The binder covers a patch near the C-terminus of WrbA, a bacterial flavoprotein. Here a helix presents small alanine and glycine residues among glutamates, and the neighbouring loops add hydrophobic side chains and an arginine.

Target sequence: MKHLLIVYHTQSGNTGRLAAAVEAGARAAEGVELRCLRAFDAGVDDLAWCEALLLGTPENFGYMSGALKDFFDRTYYPLEGQLTGLPYAIFISAGNDGTNAVREIERIATGYGWRAVAPAHIARGEIQPADLEACEALGAAMAEGLAMGIF

Starting design, a 94-residue minibinder: EEDSDDDDEEIEKLAKELREKFRELLRLFLFLARRNEGGDDIDPLYQIFFEVIAAVVKYRRIIARDKDKERAKKKLKELLKALDKLIEKLKKFQ

The binder's second helix lies along this patch, from target Arg115 and Phe151 at one end to Glu133 and Glu136 at the other, while its first helix reaches target Met148 and Ile150. All structures and binding effects here come from computation, not experiment. Each variant is built on the running best and compared with it.

## Variant 1: V57Q

Q: Binder Val57 rests against target Glu136 and Ala137. What does V57Q do?

A: It brings a large predicted loss, and the binder can no longer be placed reliably. A longer, polar side chain may fit poorly where a compact, nonpolar one meets the target helix.

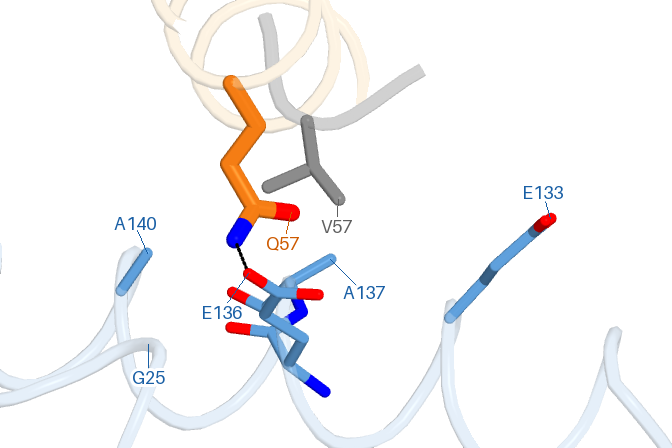
V57Q near target Glu133, Glu136, Ala137 and Ala140, with the old side chain gray, the new one orange and target residues blue. Only one of the repeated predictions is pictured each time, with dashes for its possible hydrogen bonds; the text follows the consensus of the predictions, so the two can differ.

## Variant 2: F29R/Y46W/I53V

Q: Binder Phe29 touches target Ile150. Tyr46 hydrogen-bonds to target Arg115 and the Ile150 backbone and contacts Val117 and Phe151, while Ile53 covers target Ala140, Ala141 and Glu144. How does F29R/Y46W/I53V fare?

A: The predicted loss is large, with no dependable binding position. A charge beside a hydrophobic loop, a bulkier ring and a shorter side chain could each hurt, but their effects cannot be separated.

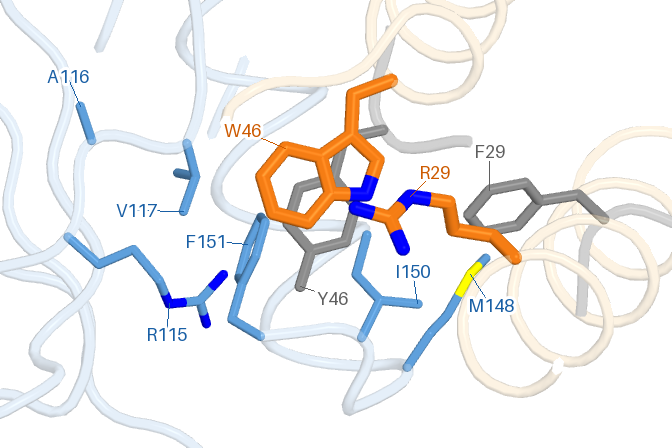
Y46W and F29R with target Arg115, Val117, Met148, Ile150 and Phe151.

## Variant 3: V57A

Q: What happens when V57A shrinks the binder's valine beside target Glu136 and Ala137?

A: A large predicted loss follows, and the arrangement of the complex becomes uncertain. Alanine suits a helix well, so the likelier problem is that its methyl group fills too little of the space.

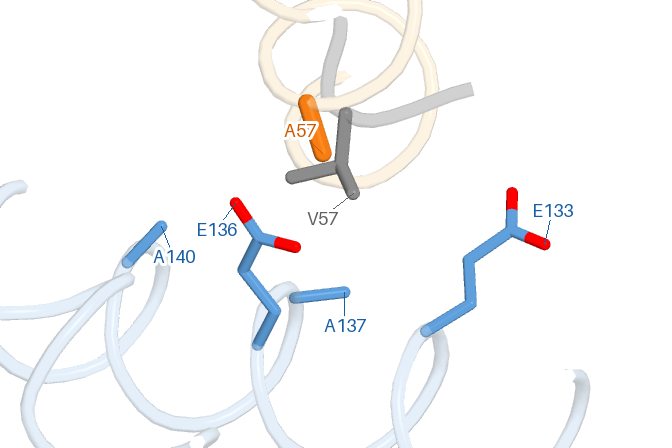
V57A with target Glu136, Ala137 and Ala140.

## Variant 4: V57H

Q: V57H puts a ring in place of the same valine, next to target Glu136 and Ala137. What is the effect?

A: This is also a large predicted loss, without a trustworthy placement. Since both larger and smaller replacements fare badly, the site seems to favor valine's particular size and shape.

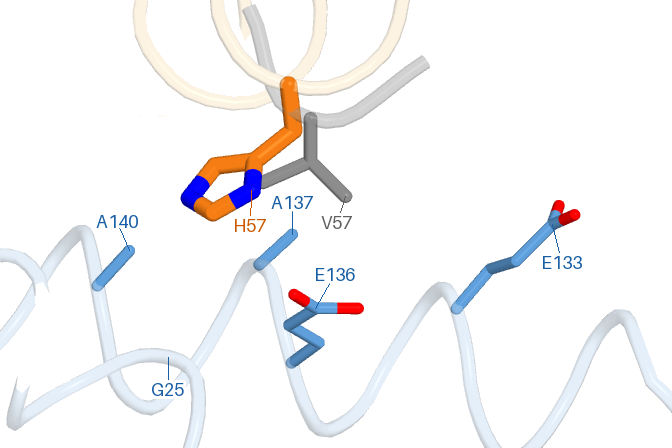
V57H with target Glu133, Glu136, Ala137 and Ala140.

## Variant 5: A54G

Q: Binder Ala54 only grazes target Ala137. How does the design respond to A54G?

A: It suffers a large predicted loss and no longer docks convincingly. So faint a contact hardly explains that. Glycine's flexibility may instead unsettle the helix that carries most of the interface.

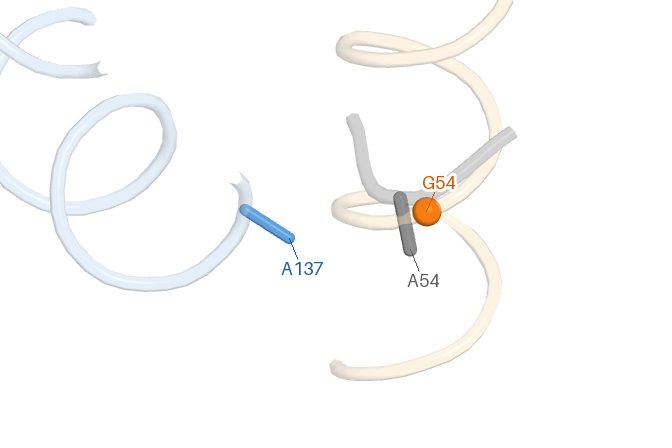
A54G opposite target Ala137.

## Variant 6: R61F

Q: Binder Arg61 lies against target Glu133 and forms a salt bridge with Glu136. What comes of R61F?

A: The result is a predicted loss. Phenylalanine still touches Glu133, but the salt bridge is gone, suggesting that this acidic end of the patch rewards positive charge over bulk alone.

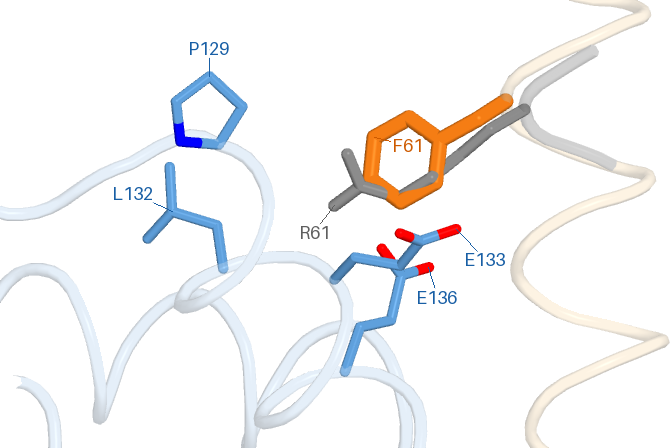
R61F with target Pro129, Leu132, Glu133 and Glu136.

## Variant 7: L30I/Y46I/F49L

Q: Binder Leu30 touches target Met148, Tyr46 bonds to Arg115 and the Ile150 backbone, and Phe49 spans Ala141, Glu144, Gly145, Met148 and Ile150. Where does L30I/Y46I/F49L leave the design?

A: Predicted binding is about unchanged, and the substitutions are not kept. Ile30 makes no lasting contact, Ile46 touches target Ile150 and Phe151 without the hydrogen bonds, and Leu49 retains only Met148 and Ile150. New contacts may compensate: binder Phe29 reaches target Met148, and binder Arg60 forms a salt bridge with Glu136.

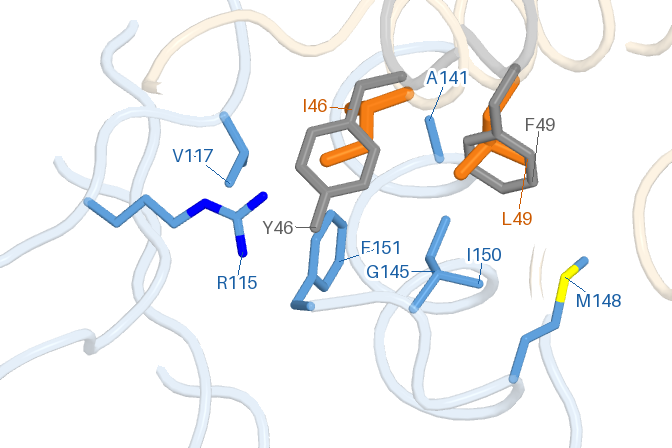
F49L and Y46I with target Arg115, Val117, Met148, Ile150 and Phe151.

## Variant 8: I53M

Q: Binder Ile53 sits over target Ala140, Ala141 and Glu144. What does I53M change?

A: It yields a large predicted gain and becomes the running best. Methionine touches the same residues, and binder Lys58 gains a salt bridge with target Glu133. A flexible, unbranched side chain probably settles more easily onto the shallow alanine surface, perhaps improving how the whole helix sits.

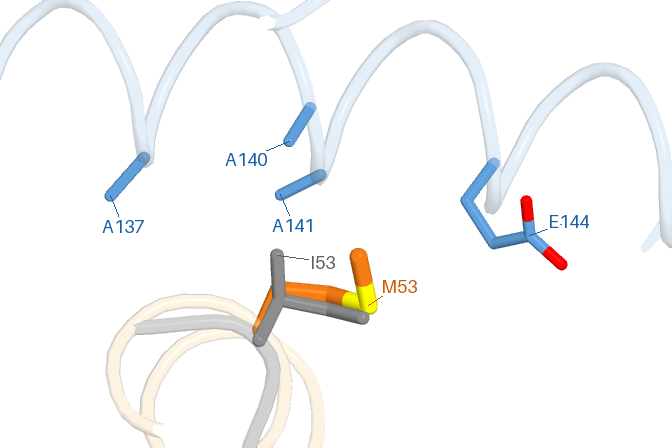
I53M with target Ala137, Ala140, Ala141 and Glu144.

## Variant 9: F29M

Q: On the binder's first helix, Phe29 leans on target Ile150. How does F29M compare?

A: A predicted gain makes this the running best, now carrying F29M/I53M. Met29 only brushes Ile150, while binder Tyr46 trades its hydrogen bond to that residue's backbone for a packing contact. Removing the ring may let the loop sit more comfortably, though the contacts offer no clear explanation.

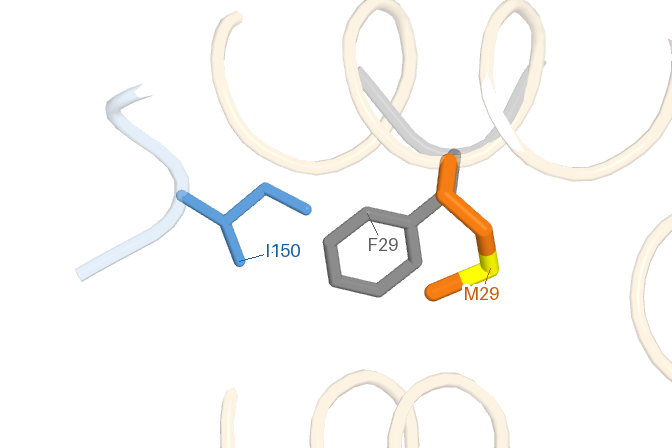
F29M beside target Ile150.

## Variant 10: F49W/V57Y/R65A

Q: Binder Phe49 now covers target Ala141, Glu144, Gly145, Ile150 and Phe151. Val57 meets Glu136 and Ala137, and Arg65 skims Glu136. What follows from F49W/V57Y/R65A?

A: The combination gives a large predicted loss. Trp49 and Tyr57 keep the old contacts, and Trp49 adds a hydrogen bond to the target Ala141 backbone, but Ala65 loses touch. Binder Arg61 switches its salt bridge from Glu136 to Glu133, and Lys58 loses its own. The larger rings may displace the helix, although no substitution can be blamed individually.

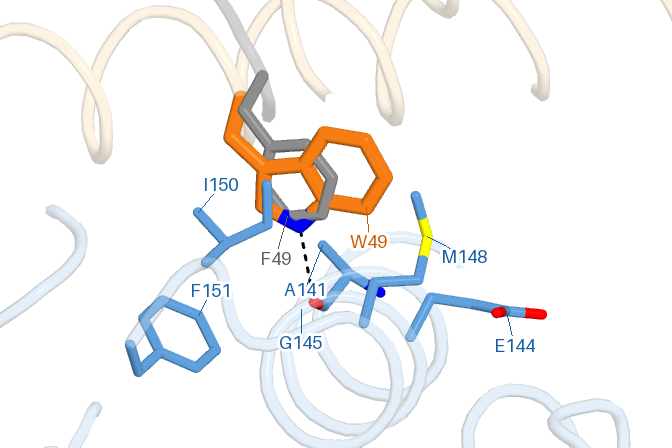
F49W with target Ala141, Glu144, Gly145, Ile150 and Phe151.

## Variant 11: F49L

Q: Binder Phe49 bridges the target helix, at Ala141, Glu144 and Gly145, and the loop at Ile150 and Phe151. What does F49L do alone?

A: It produces a predicted loss. Leucine keeps the loop contacts but misses the helix, and the binder's Lys58 salt bridge disappears. A flat ring likely suits the space over Gly145. The same substitution in variant 7 may have been offset by its companions or its different background.

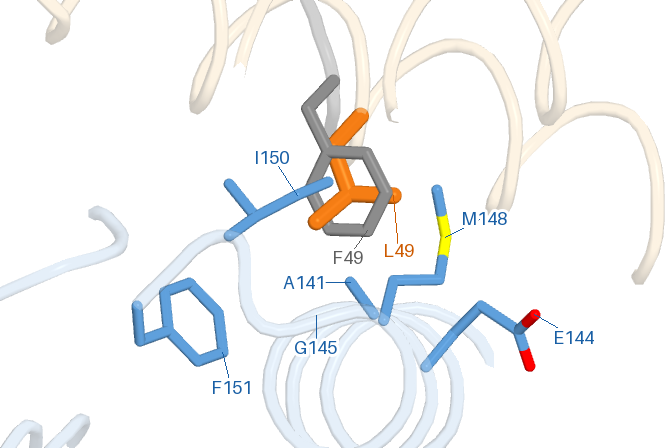
F49L with target Ala141, Gly145, Ile150 and Phe151.

## Variant 12: L26A/L30T/F50Y

Q: Binder Leu26 and Leu30 both contact target Met148, and Phe50 nestles against Val117, Ala118, Ala141 and Phe151. How does L26A/L30T/F50Y turn out?

A: The predicted loss is large. Ala26 and Thr30 scarcely reach Met148, though binder Met29 moves closer to target Ile150. Tyr50 shifts to target Pro119, Ala137 and Leu138 and hydrogen-bonds to the Ala134 backbone, while the Lys58 salt bridge is lost. Thinner packing around Met148, the relocated ring or both could be responsible.

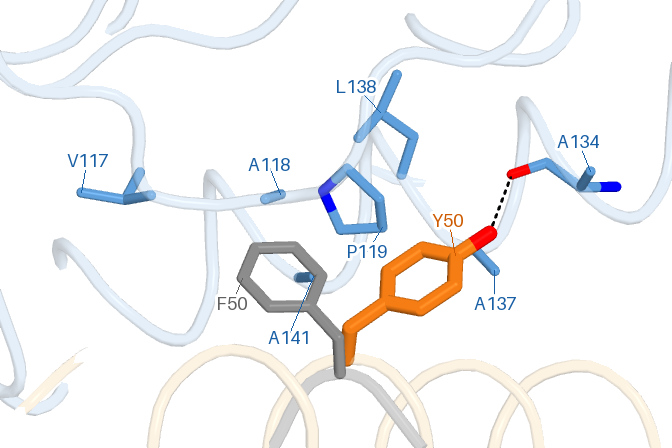
F50Y with target Val117, Pro119, Ala134, Ala137 and Leu138.

## Variant 13: Y46Q

Q: Binder Tyr46 hydrogen-bonds to target Arg115 and presses against Val117, Ile150 and Phe151. What is the effect of Y46Q?

A: The binder loses its well-defined placement, with a large predicted loss. Glutamine can form hydrogen bonds but offers little nonpolar surface. Because isoleucine was tolerated here in variant 7, albeit with other changes, hydrophobic packing probably matters more than the bond.

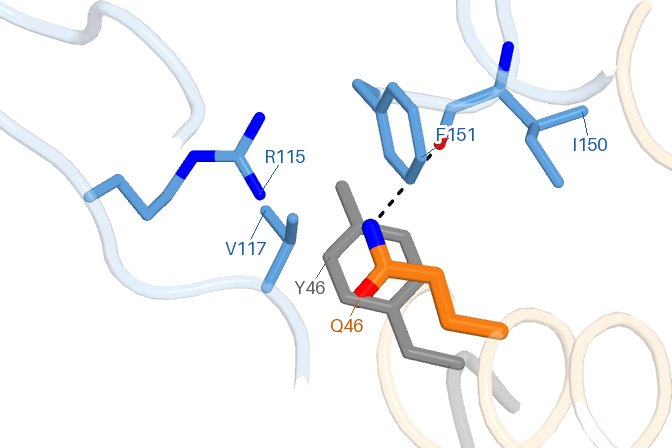
Y46Q with target Arg115, Val117, Ile150 and Phe151.

## Variant 14: R60Q

Q: Binder Arg60 makes only glancing contact with target Ala28. What happens with R60Q?

A: There is essentially no predicted change, so arginine stays. Glutamine makes no persistent contact, and this peripheral position appears to contribute little in the running best.

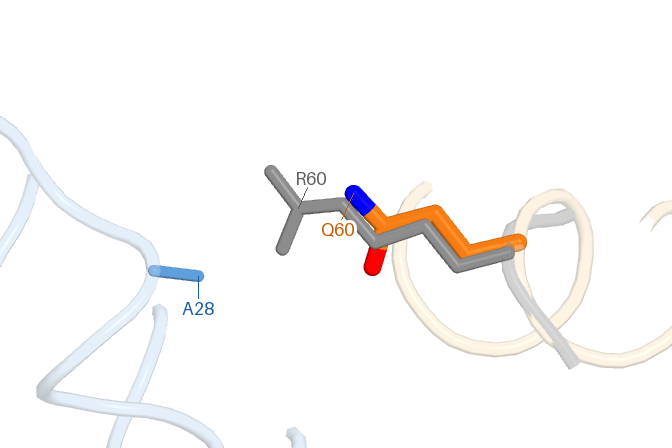
R60Q near target Ala28.

## Variant 15: L30Q/I42L/A54L

Q: Binder Leu30 touches target Met148, Ile42 has no regular partner on the target, and Ala54 grazes Ala137. How does L30Q/I42L/A54L perform?

A: It delivers a predicted gain, and all three substitutions join the running best. Gln30 keeps contact with Met148 and hydrogen-bonds to its backbone, as binder Arg34 now does too. Leu54 fits against Ala137, while Leu42 stays off the target. Binder Phe50 moves onto target Pro119, Ala137 and Leu138, and the Lys58 salt bridge is lost. Bonding to exposed backbone at the helix end and fuller packing both plausibly help, but neither is isolated.

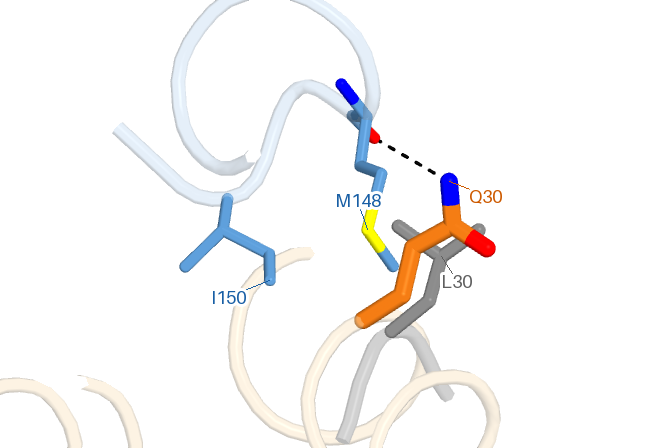
L30Q with target Met148 and Ile150.

## Variant 16: F50Y/V57G/R60K

Q: Binder Phe50 contacts target Pro119, Ala137 and Leu138, Val57 meets Glu136 and Ala137, and Arg60 skims Ala28. What does F50Y/V57G/R60K bring?

A: It brings a predicted loss. Tyr50 holds its contacts and adds a hydrogen bond to the target Ala134 backbone, but Gly57 and Lys60 make no lasting contact. Binder Arg61 gains a salt bridge with target Glu133 as Lys58 lets go of it. Given the earlier single substitutions, losing valine is a likely cause, though tyrosine's own effect remains unknown.

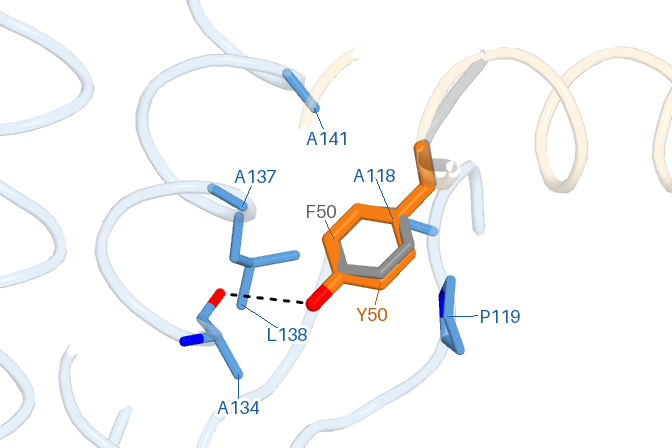
F50Y with target Pro119, Ala134, Ala137 and Leu138.

## What this target wants

The best design overall is variant 15, carrying F29M/L30Q/I42L/I53M/A54L. It has a confidently modelled interface and a large predicted gain over the start.

Final sequence: EEDSDDDDEEIEKLAKELREKFRELLRLMQFLARRNEGGDDLDPLYQIFFEVMLAVVKYRRIIARDKDKERAKKKLKELLKALDKLIEKLKKFQ

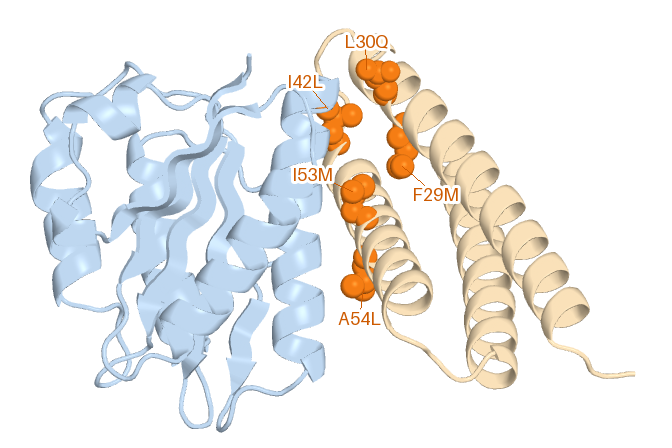
The final complex, with the target pale blue, the binder pale orange and the side chains that differ from the start as orange spheres.

The predictions favor a hydrophobic stripe on the binder's second helix, shaped to the target's shallow surface. Tyr46 covers the loop residues Val117, Ile150 and Phe151, Phe49 lies over Gly145, and Phe50 reaches Pro119 and Leu138. Flexible Met53 over Ala140 and Ala141 gives the largest predicted improvement, and compact Val57 beside Glu136 and Ala137 outperforms every replacement tried.

At the edges, the predictions favor a positive Arg61 facing the target's glutamates, and methionine over phenylalanine at binder position 29. Binder Leu26, Gln30 and Arg34 surround target Met148, and Leu54 meets Ala137, although Gln30 and Leu54 are supported only as part of a group.

The predictions argue against glycine in the binding helix, glutamine at position 46, a smaller side chain at 49 on its own, and removing the charge at 61. An added hydrogen bond is no guarantee either, since variants that gain one through Trp49 or Tyr50 still show predicted losses.